User: The target is a DUF4404 domain-containing protein from Oceanospirillaceae.

Target sequence: MPETAIKEQLQALHQALGEHPELDNETKQLMQQVAQDIENMEQGDASDIAAGLKEQVIHFDNDHPTLAAVVRQIIDTLGRIGV

Starting nanobody: EVQLVESGGGVVQPGGSLRLSCAASGFTYIPYSMYWYRQAAGIERELIASIRSSGSAYYVDSVKGRFTISRDNSENTMYLQMNSLRAEDTGLYYCTAFAKSDSSGGYVRLRHYWGQGTLVTVSS

Co-folded model of the target and the binder:
Amino acid sequence: MPETAIKEQLQALHQALGEHPELDNETKQLMQQVAQDIENMEQGDASDIAAGLKEQVIHFDNDHPTLAAVVRQIIDTLGRIGV
Amino acid sequence: EVQLVESGGGVVQPGGSLRLSCAASGFTYIPYSMYWYRQAAGIERELIASIRSSGSAYYVDSVKGRFTISRDNSENTMYLQMNSLRAEDTGLYYCTAFAKSDSSGGYVRLRHYWGQGTLVTVSS
Repeated sequence: MPETAIKEQLQALHQALGEHPELDNETKQLMQQVAQDIENMEQGDASDIAAGLKEQVIHFDNDHPTLAAVVRQIIDTLGRIGV
Repeated sequence: EVQLVESGGGVVQPGGSLRLSCAASGFTYIPYSMYWYRQAAGIERELIASIRSSGSAYYVDSVKGRFTISRDNSENTMYLQMNSLRAEDTGLYYCTAFAKSDSSGGYVRLRHYWGQGTLVTVSS
């Protein structure tokens, strides 16, 4: 169930953010806004959020690979929520 | 209405330079990140450079040392200085942004925005 998976993935995102206090504030604020957007998304929002995250995650691969992995899981789940 | 408009593309000889601009308008909030993508004929769009609102920049290996991304948050404009251009740099260059948008419902959400692209041709 994509909705159940997205809740678990948001929990993993919050945990990953908490485990990396060295993350810059801009990254933390962006991921917090993403989590809020997912919780408040309307029909059609999933694909737009996923597209923006795909561009962001490329920049995390070198500096924050654990965060990138969680974000890629979220991107995959958003692609399935389109129902 | 949010718009991203690229300019500065053109025809240049190998070894030459071009400076691309991306004018962003209609944003209530400064974009978190802005990006340059390029698309050569028959190839998928590829990220080449990005910049955060802090000024922190990232480049793919193929353009490191030749291209410089910058942004002016007060003018909401991003630039790409392209030096030592090569034939393989030919393509359509897109400006993109990941930013909060205004919403009539009061909720501000992130959106992904794309420009229309500006053509760069490197040929002798």

Model: Each effect rests on how a structure prediction model rates the interface, so structures and outcomes alike are computed, not measured.

User: What does R52Y do to the nanobody, numbering sequentially along the chain?

Model: R52Y ranks worse than the starting design, which remains the template. Arg52, in CDR2, forms a salt bridge with target Asp24 and a hydrogen bond to target Thr27. Tyrosine cannot supply that charge, which may explain the loss, though the mutant has no reliable pose to inspect.

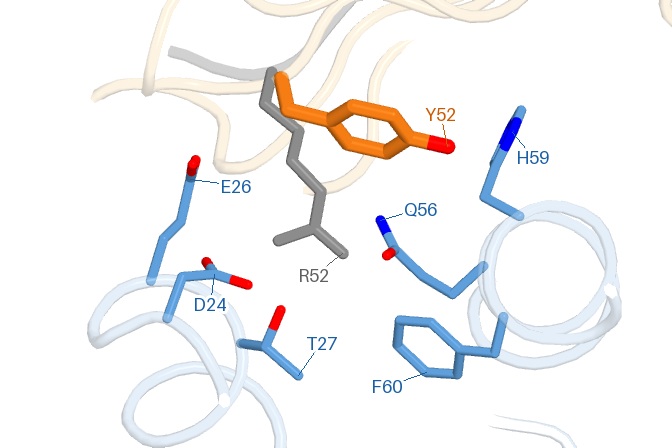
R52Y is overlaid on the template's pose near target Asp24, Thr27 and His59, with the old side chain gray, the new one orange and target residues blue. In every panel, a dashed line is a polar contact in that particular model; the discussion ignores those that don't recur across predictions.

User: What about Y58N with L110V?

Model: The pair gives a predicted loss. In the template, CDR2 Tyr58 only grazes target His59, while CDR3 Leu110 rests against target Leu30, Gln33 and Val34 and hydrogen-bonds to Asp37 through its backbone. The mutant cannot be placed with confidence, and the effects of the two changes cannot be separated.

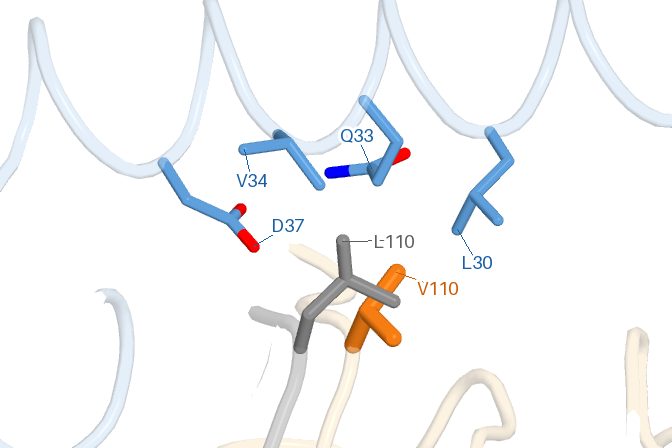
L110V is shown with target Leu30, Gln33, Val34 and Asp37.

User: How does Y107G fare?

Model: Its predicted effect is about neutral, and the template stays. Tyr107 in CDR3 lies against target Gln36, Asp37 and Asn40, with hydrogen bonds to Gln33, Asp37 and the nearby target backbone. Glycine keeps no steady contact, and binder Arg109 also stops packing against target Asp45. The contacts do not explain why this costs so little.

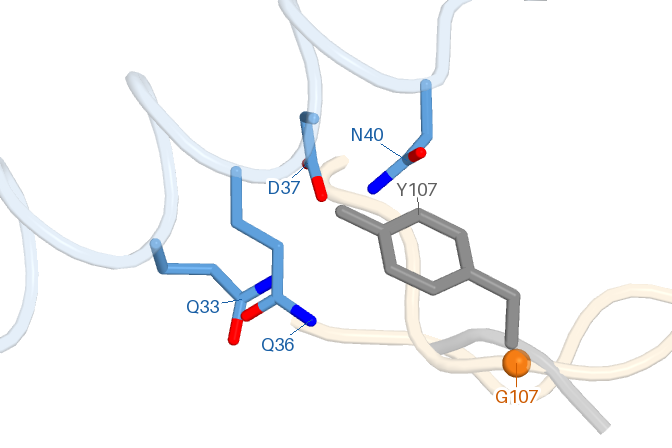
Y107G is shown with target Gln33, Gln36, Asp37 and Asn40.

User: And Y32E together with V108T?

Model: This mutant is predicted to bind more tightly and becomes the template. In CDR1, Tyr32 packs against target Leu30, whereas Glu32 just brushes target Glu26. In CDR3, Val108 has a backbone hydrogen bond to target Gln33, whereas Thr108 only skims Gln33 and Asp37.

The benefit may come from CDR3 settling differently. Binder Phe98 gains contact with target Val34, binder Arg109 with target Asp37, and the backbone of binder His112 with target Asp48, although the loop loses other contacts. Neither change can be credited alone.

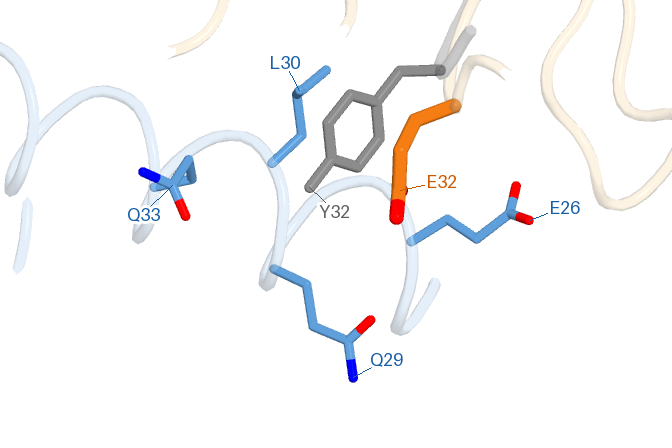
Y32E is shown with target Glu26, Gln29, Leu30 and Gln33.

User: What does Y107G do on this template?

Model: Here it brings a large predicted loss. Binder Tyr107 still lies along target Gln36, Asp37 and Asn40 and hydrogen-bonds to Asp37, and the glycine mutant has no dependable pose. Since the same change is tolerated in the starting design, the need for this ring seems to depend on the rest of the binder.

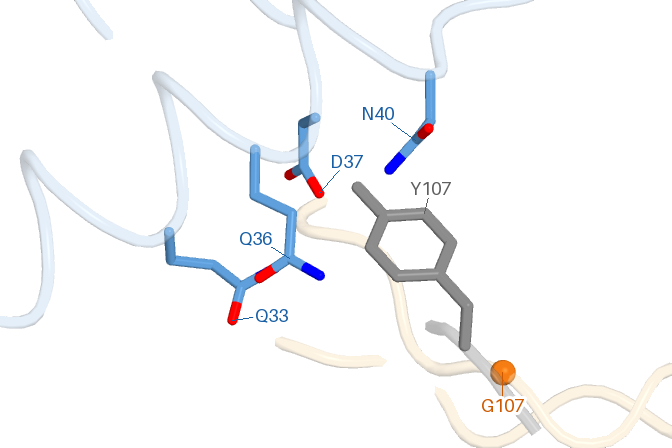
Y107G appears beside target Gln33, Gln36, Asp37 and Asn40.

User: What happens with L110Y?

Model: L110Y ranks far worse. Binder Leu110 sits against target Leu30 and Gln33, with its backbone bonded to Asp37. A bulkier ring with a polar tip may fit poorly so close to the helix, but the mutant's placement is too uncertain to show this.

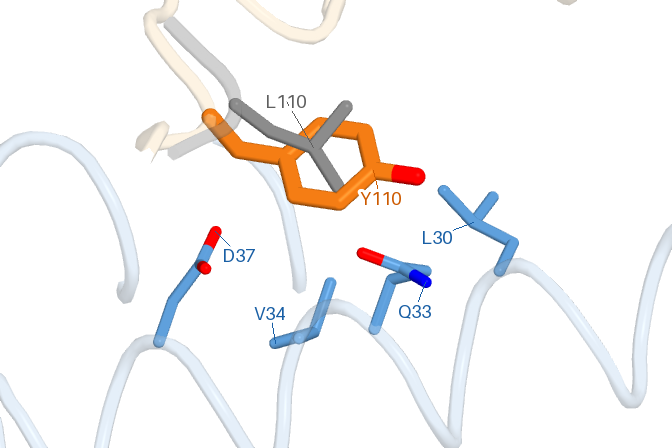
L110Y is shown with target Leu30, Gln33, Val34 and Asp37.

User: And L110V by itself?

Model: The predicted effect is negative. Valine is hydrophobic but shorter, and may not reach target Leu30 and Gln33 as leucine does, though no trustworthy pose emerges. With both a larger and a smaller residue losing ground, the position appears to prefer leucine's size and shape.

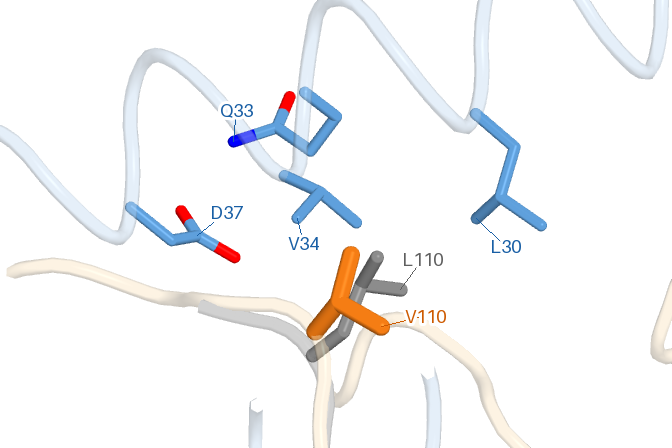
L110V appears beside target Leu30, Gln33, Val34 and Asp37.

User: How about R109Y?

Model: This mutant is predicted to bind much more weakly. Arg109 in CDR3 packs against target Asp37 and Asp45 and forms salt bridges with Asp45 and Asp48. The mutant has no clear binding position, plausibly because neutral tyrosine cannot pair with this acidic patch in the same way.

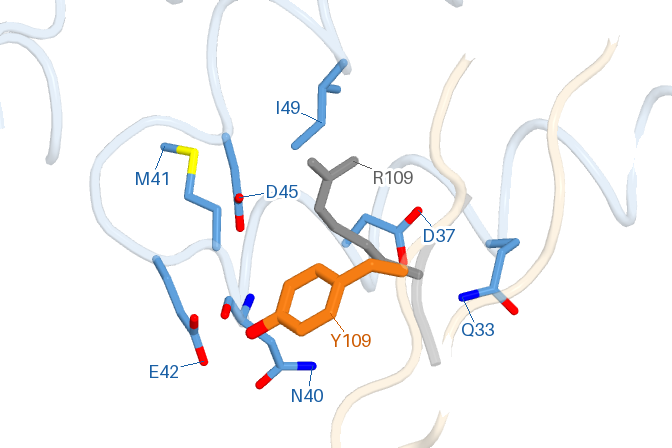
R109Y is overlaid on the template's pose near target Asp37, Asn40, Glu42 and Asp45.

User: What does R109A do?

Model: R109A is also a large predicted loss. Alanine cannot make the salt bridges to target Asp45 and Asp48, and the pose is again uncertain. A small residue fails like a bulky one, which points to the missing charge and reach more than to crowding.

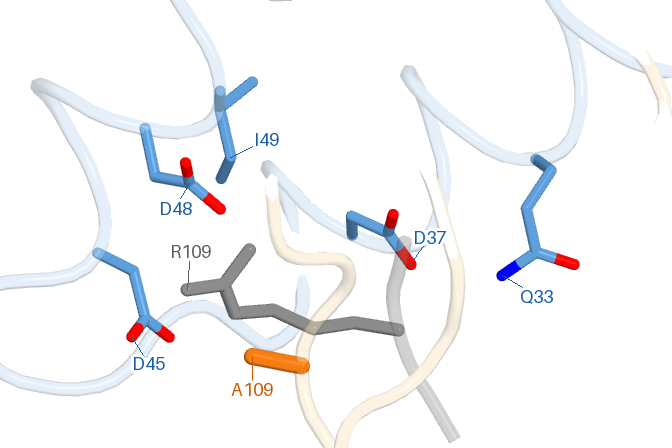
R109A is overlaid on the template's pose near target Asp37, Asp45 and Asp48.

User: What about R52T?

Model: It ranks worse. In this template, binder Arg52 hydrogen-bonds to target Thr27 and leans on His59. Threonine can form hydrogen bonds but is probably too short to span those sites, although its own contacts cannot be reliably predicted.

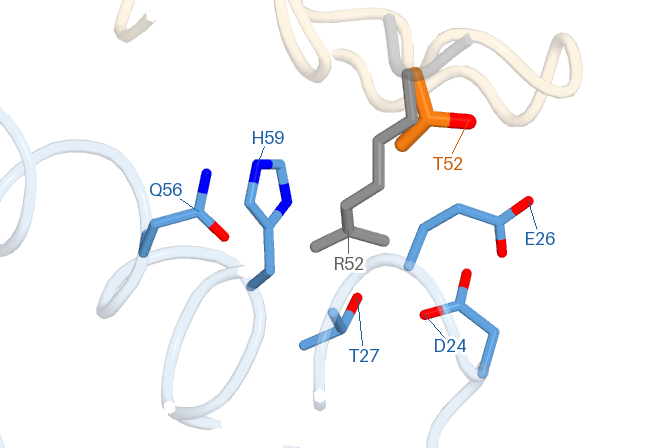
R52T is shown with target Asp24, Glu26, Thr27, Gln56 and His59.

User: And K100R combined with R109Q?

Model: The predicted effect is strongly negative. In the template's CDR3, Lys100 rests on target Gln33 and Arg109 pairs with target Asp45 and Asp48, while the mutant finds no convincing pose. Glutamine is polar but uncharged, so the result fits the other Arg109 replacements, though K100R may contribute.

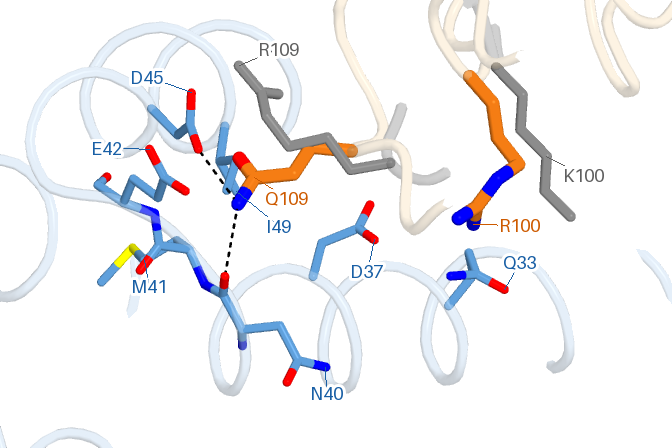
R109Q and K100R are shown with target Gln33, Asp37, Asn40 and Asp45.

User: How does S53R fare?

Model: S53R gives a predicted gain and joins Y32E and V108T in the template. Ser53 in CDR2 hydrogen-bonds to target Glu26, whereas Arg53 makes only glancing contact with it. Meanwhile, neighboring binder Arg52 gains a hydrogen bond to target Gln56. That bond, or the added positive charge near an acidic residue, may account for the gain.

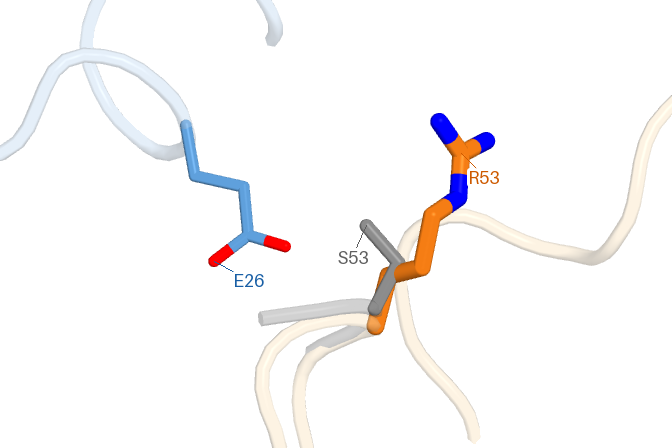
S53R is shown with target Glu26.

User: What happens with Y107V?

Model: The mutant is predicted to bind more weakly than the new template. Valine holds no steady contact where tyrosine engages target Gln33, Gln36, Asp37 and Asn40, probably because it lacks the reach and the hydroxyl. Elsewhere, binder Ser33 and Arg52 gain polar contacts, but binder Leu47, Lys100 and Arg109 each give up an interaction.

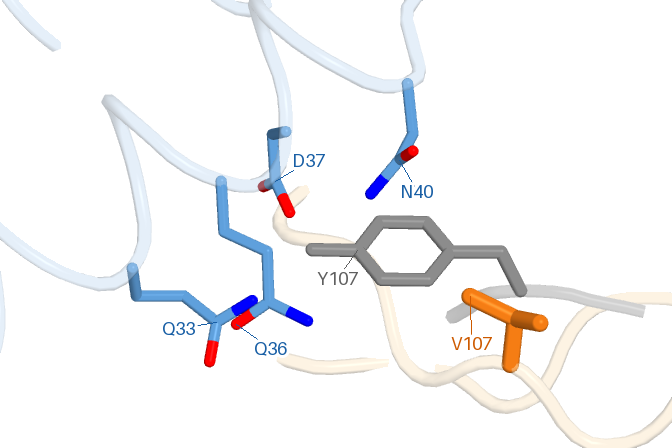
Y107V is shown with target Gln33, Gln36, Asp37 and Asn40.

User: What does R52I do?

Model: R52I is a predicted loss. Binder Arg52 packs against target Glu26 and His59 and hydrogen-bonds to Thr27 and Gln56, while isoleucine keeps only the His59 packing. Other contacts shift both ways, with binder Ser33 gaining a bond to target Gln56 and binder Ser54 losing one to target Glu26. Taken with tyrosine and threonine, this suggests that the site needs arginine's long chain and charged, hydrogen-bonding tip.

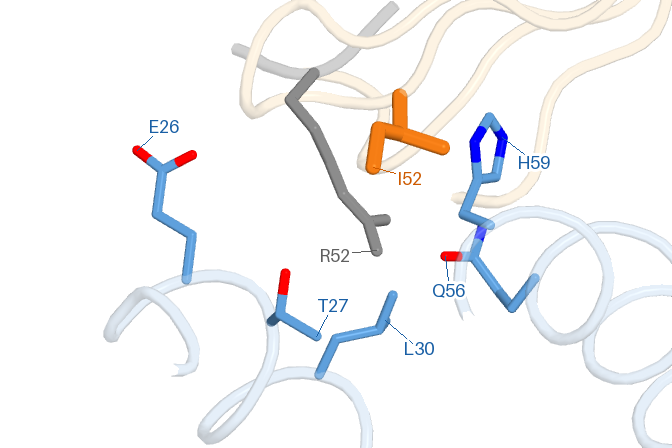
R52I is shown with target Glu26, Thr27, Leu30, Gln56 and His59.

User: And Y107N?

Model: Y107N ranks far worse. No reliable pose replaces tyrosine's fit along target Gln36, Asp37 and Asn40. A small polar side chain seems unable to stand in for the ring in this template, even though the starting design can do without it.

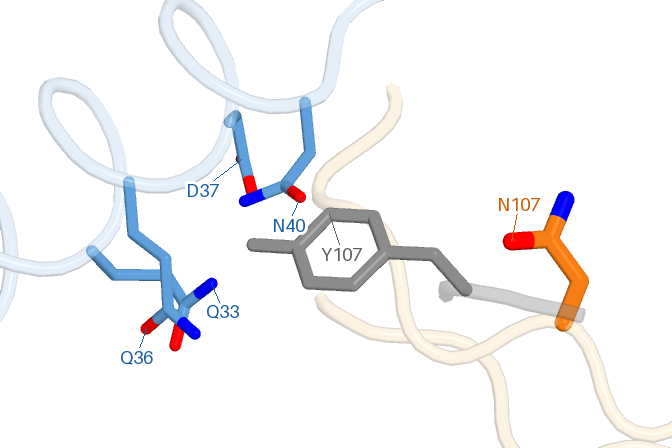
Y107N is overlaid on the template's pose near target Gln33, Gln36, Asp37 and Asn40.

User: What about F98Q?

Model: F98Q brings a large predicted gain and is carried into the template. Phe98 in CDR3 packs against target Leu30, Val34 and Gly52. Gln98 instead lies against target Gly52 and Gln56, hydrogen-bonding to the Gly52 backbone and to Glu55 and Gln56. Its amide can both donate and accept hydrogen bonds, which probably suits this polar stretch of helix better than a nonpolar ring.

Binder Thr96 also gains a bond to target Glu55. Target Gln33 picks up a bond from the backbone of binder Thr108, while losing its contacts with binder Lys100 and its bond to binder Tyr107.

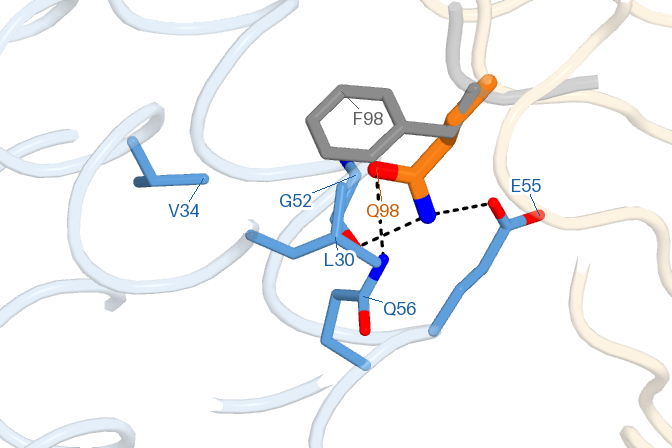
F98Q is shown with target Leu30, Val34, Gly52, Glu55 and Gln56.

User: Which design ranks best overall?

Model: The one carrying Y32E, S53R, F98Q and V108T. It ranks far better than the start, and its interface is predicted with confidence.

Final sequence: EVQLVESGGGVVQPGGSLRLSCAASGFTYIPESMYWYRQAAGIERELIASIRRSGSAYYVDSVKGRFTISRDNSENTMYLQMNSLRAEDTGLYYCTAQAKSDSSGGYTRLRHYWGQGTLVTVSS

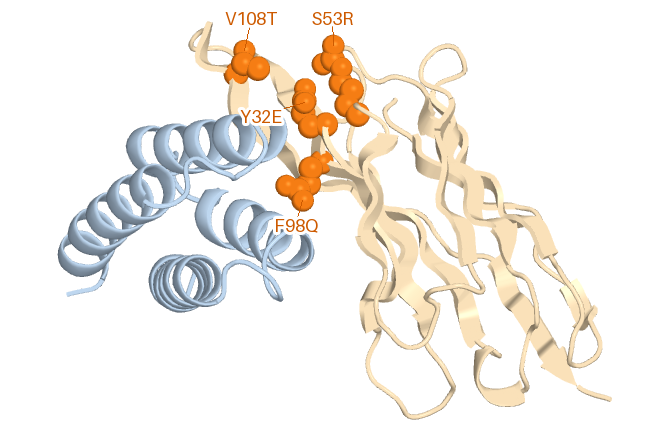
The whole final complex is shown with the target pale blue, the binder pale orange and the side chains that differ from the start as orange spheres.

User: What does this target want from a binder?

Model: The predictions favor hydrogen bonds and well-placed positive charge against its acidic, polar helices. In CDR3, that means glutamine at 98 for target Gly52, Glu55 and Gln56, and arginine at 109 for target Asp45 and Asp48. They also favor leucine at 110 against target Gln33 and, once Glu32 and Thr108 are present in the binder, tyrosine at 107 along target Gln36, Asp37 and Asn40.

In CDR2, they favor arginine at 52, reaching target Thr27, Gln56 and His59, and arginine at 53 near target Glu26. Binder Tyr35, Tyr37, Leu47, Ser50 and His112 add contacts along the target helix that carries Glu55, but alternatives there are untested. Binder Glu32 and Thr108 are supported only as a pair, and Glu32 ends up near the like charge of target Glu26, so it is no evidence that an acid belongs there.

The predictions disfavor replacing binder Arg52 or Arg109 with neutral residues, making Leu110 larger or smaller, and shrinking Tyr107 in the improved templates. At binder position 98, they much prefer glutamine's hydrogen bonds to phenylalanine's hydrophobic packing.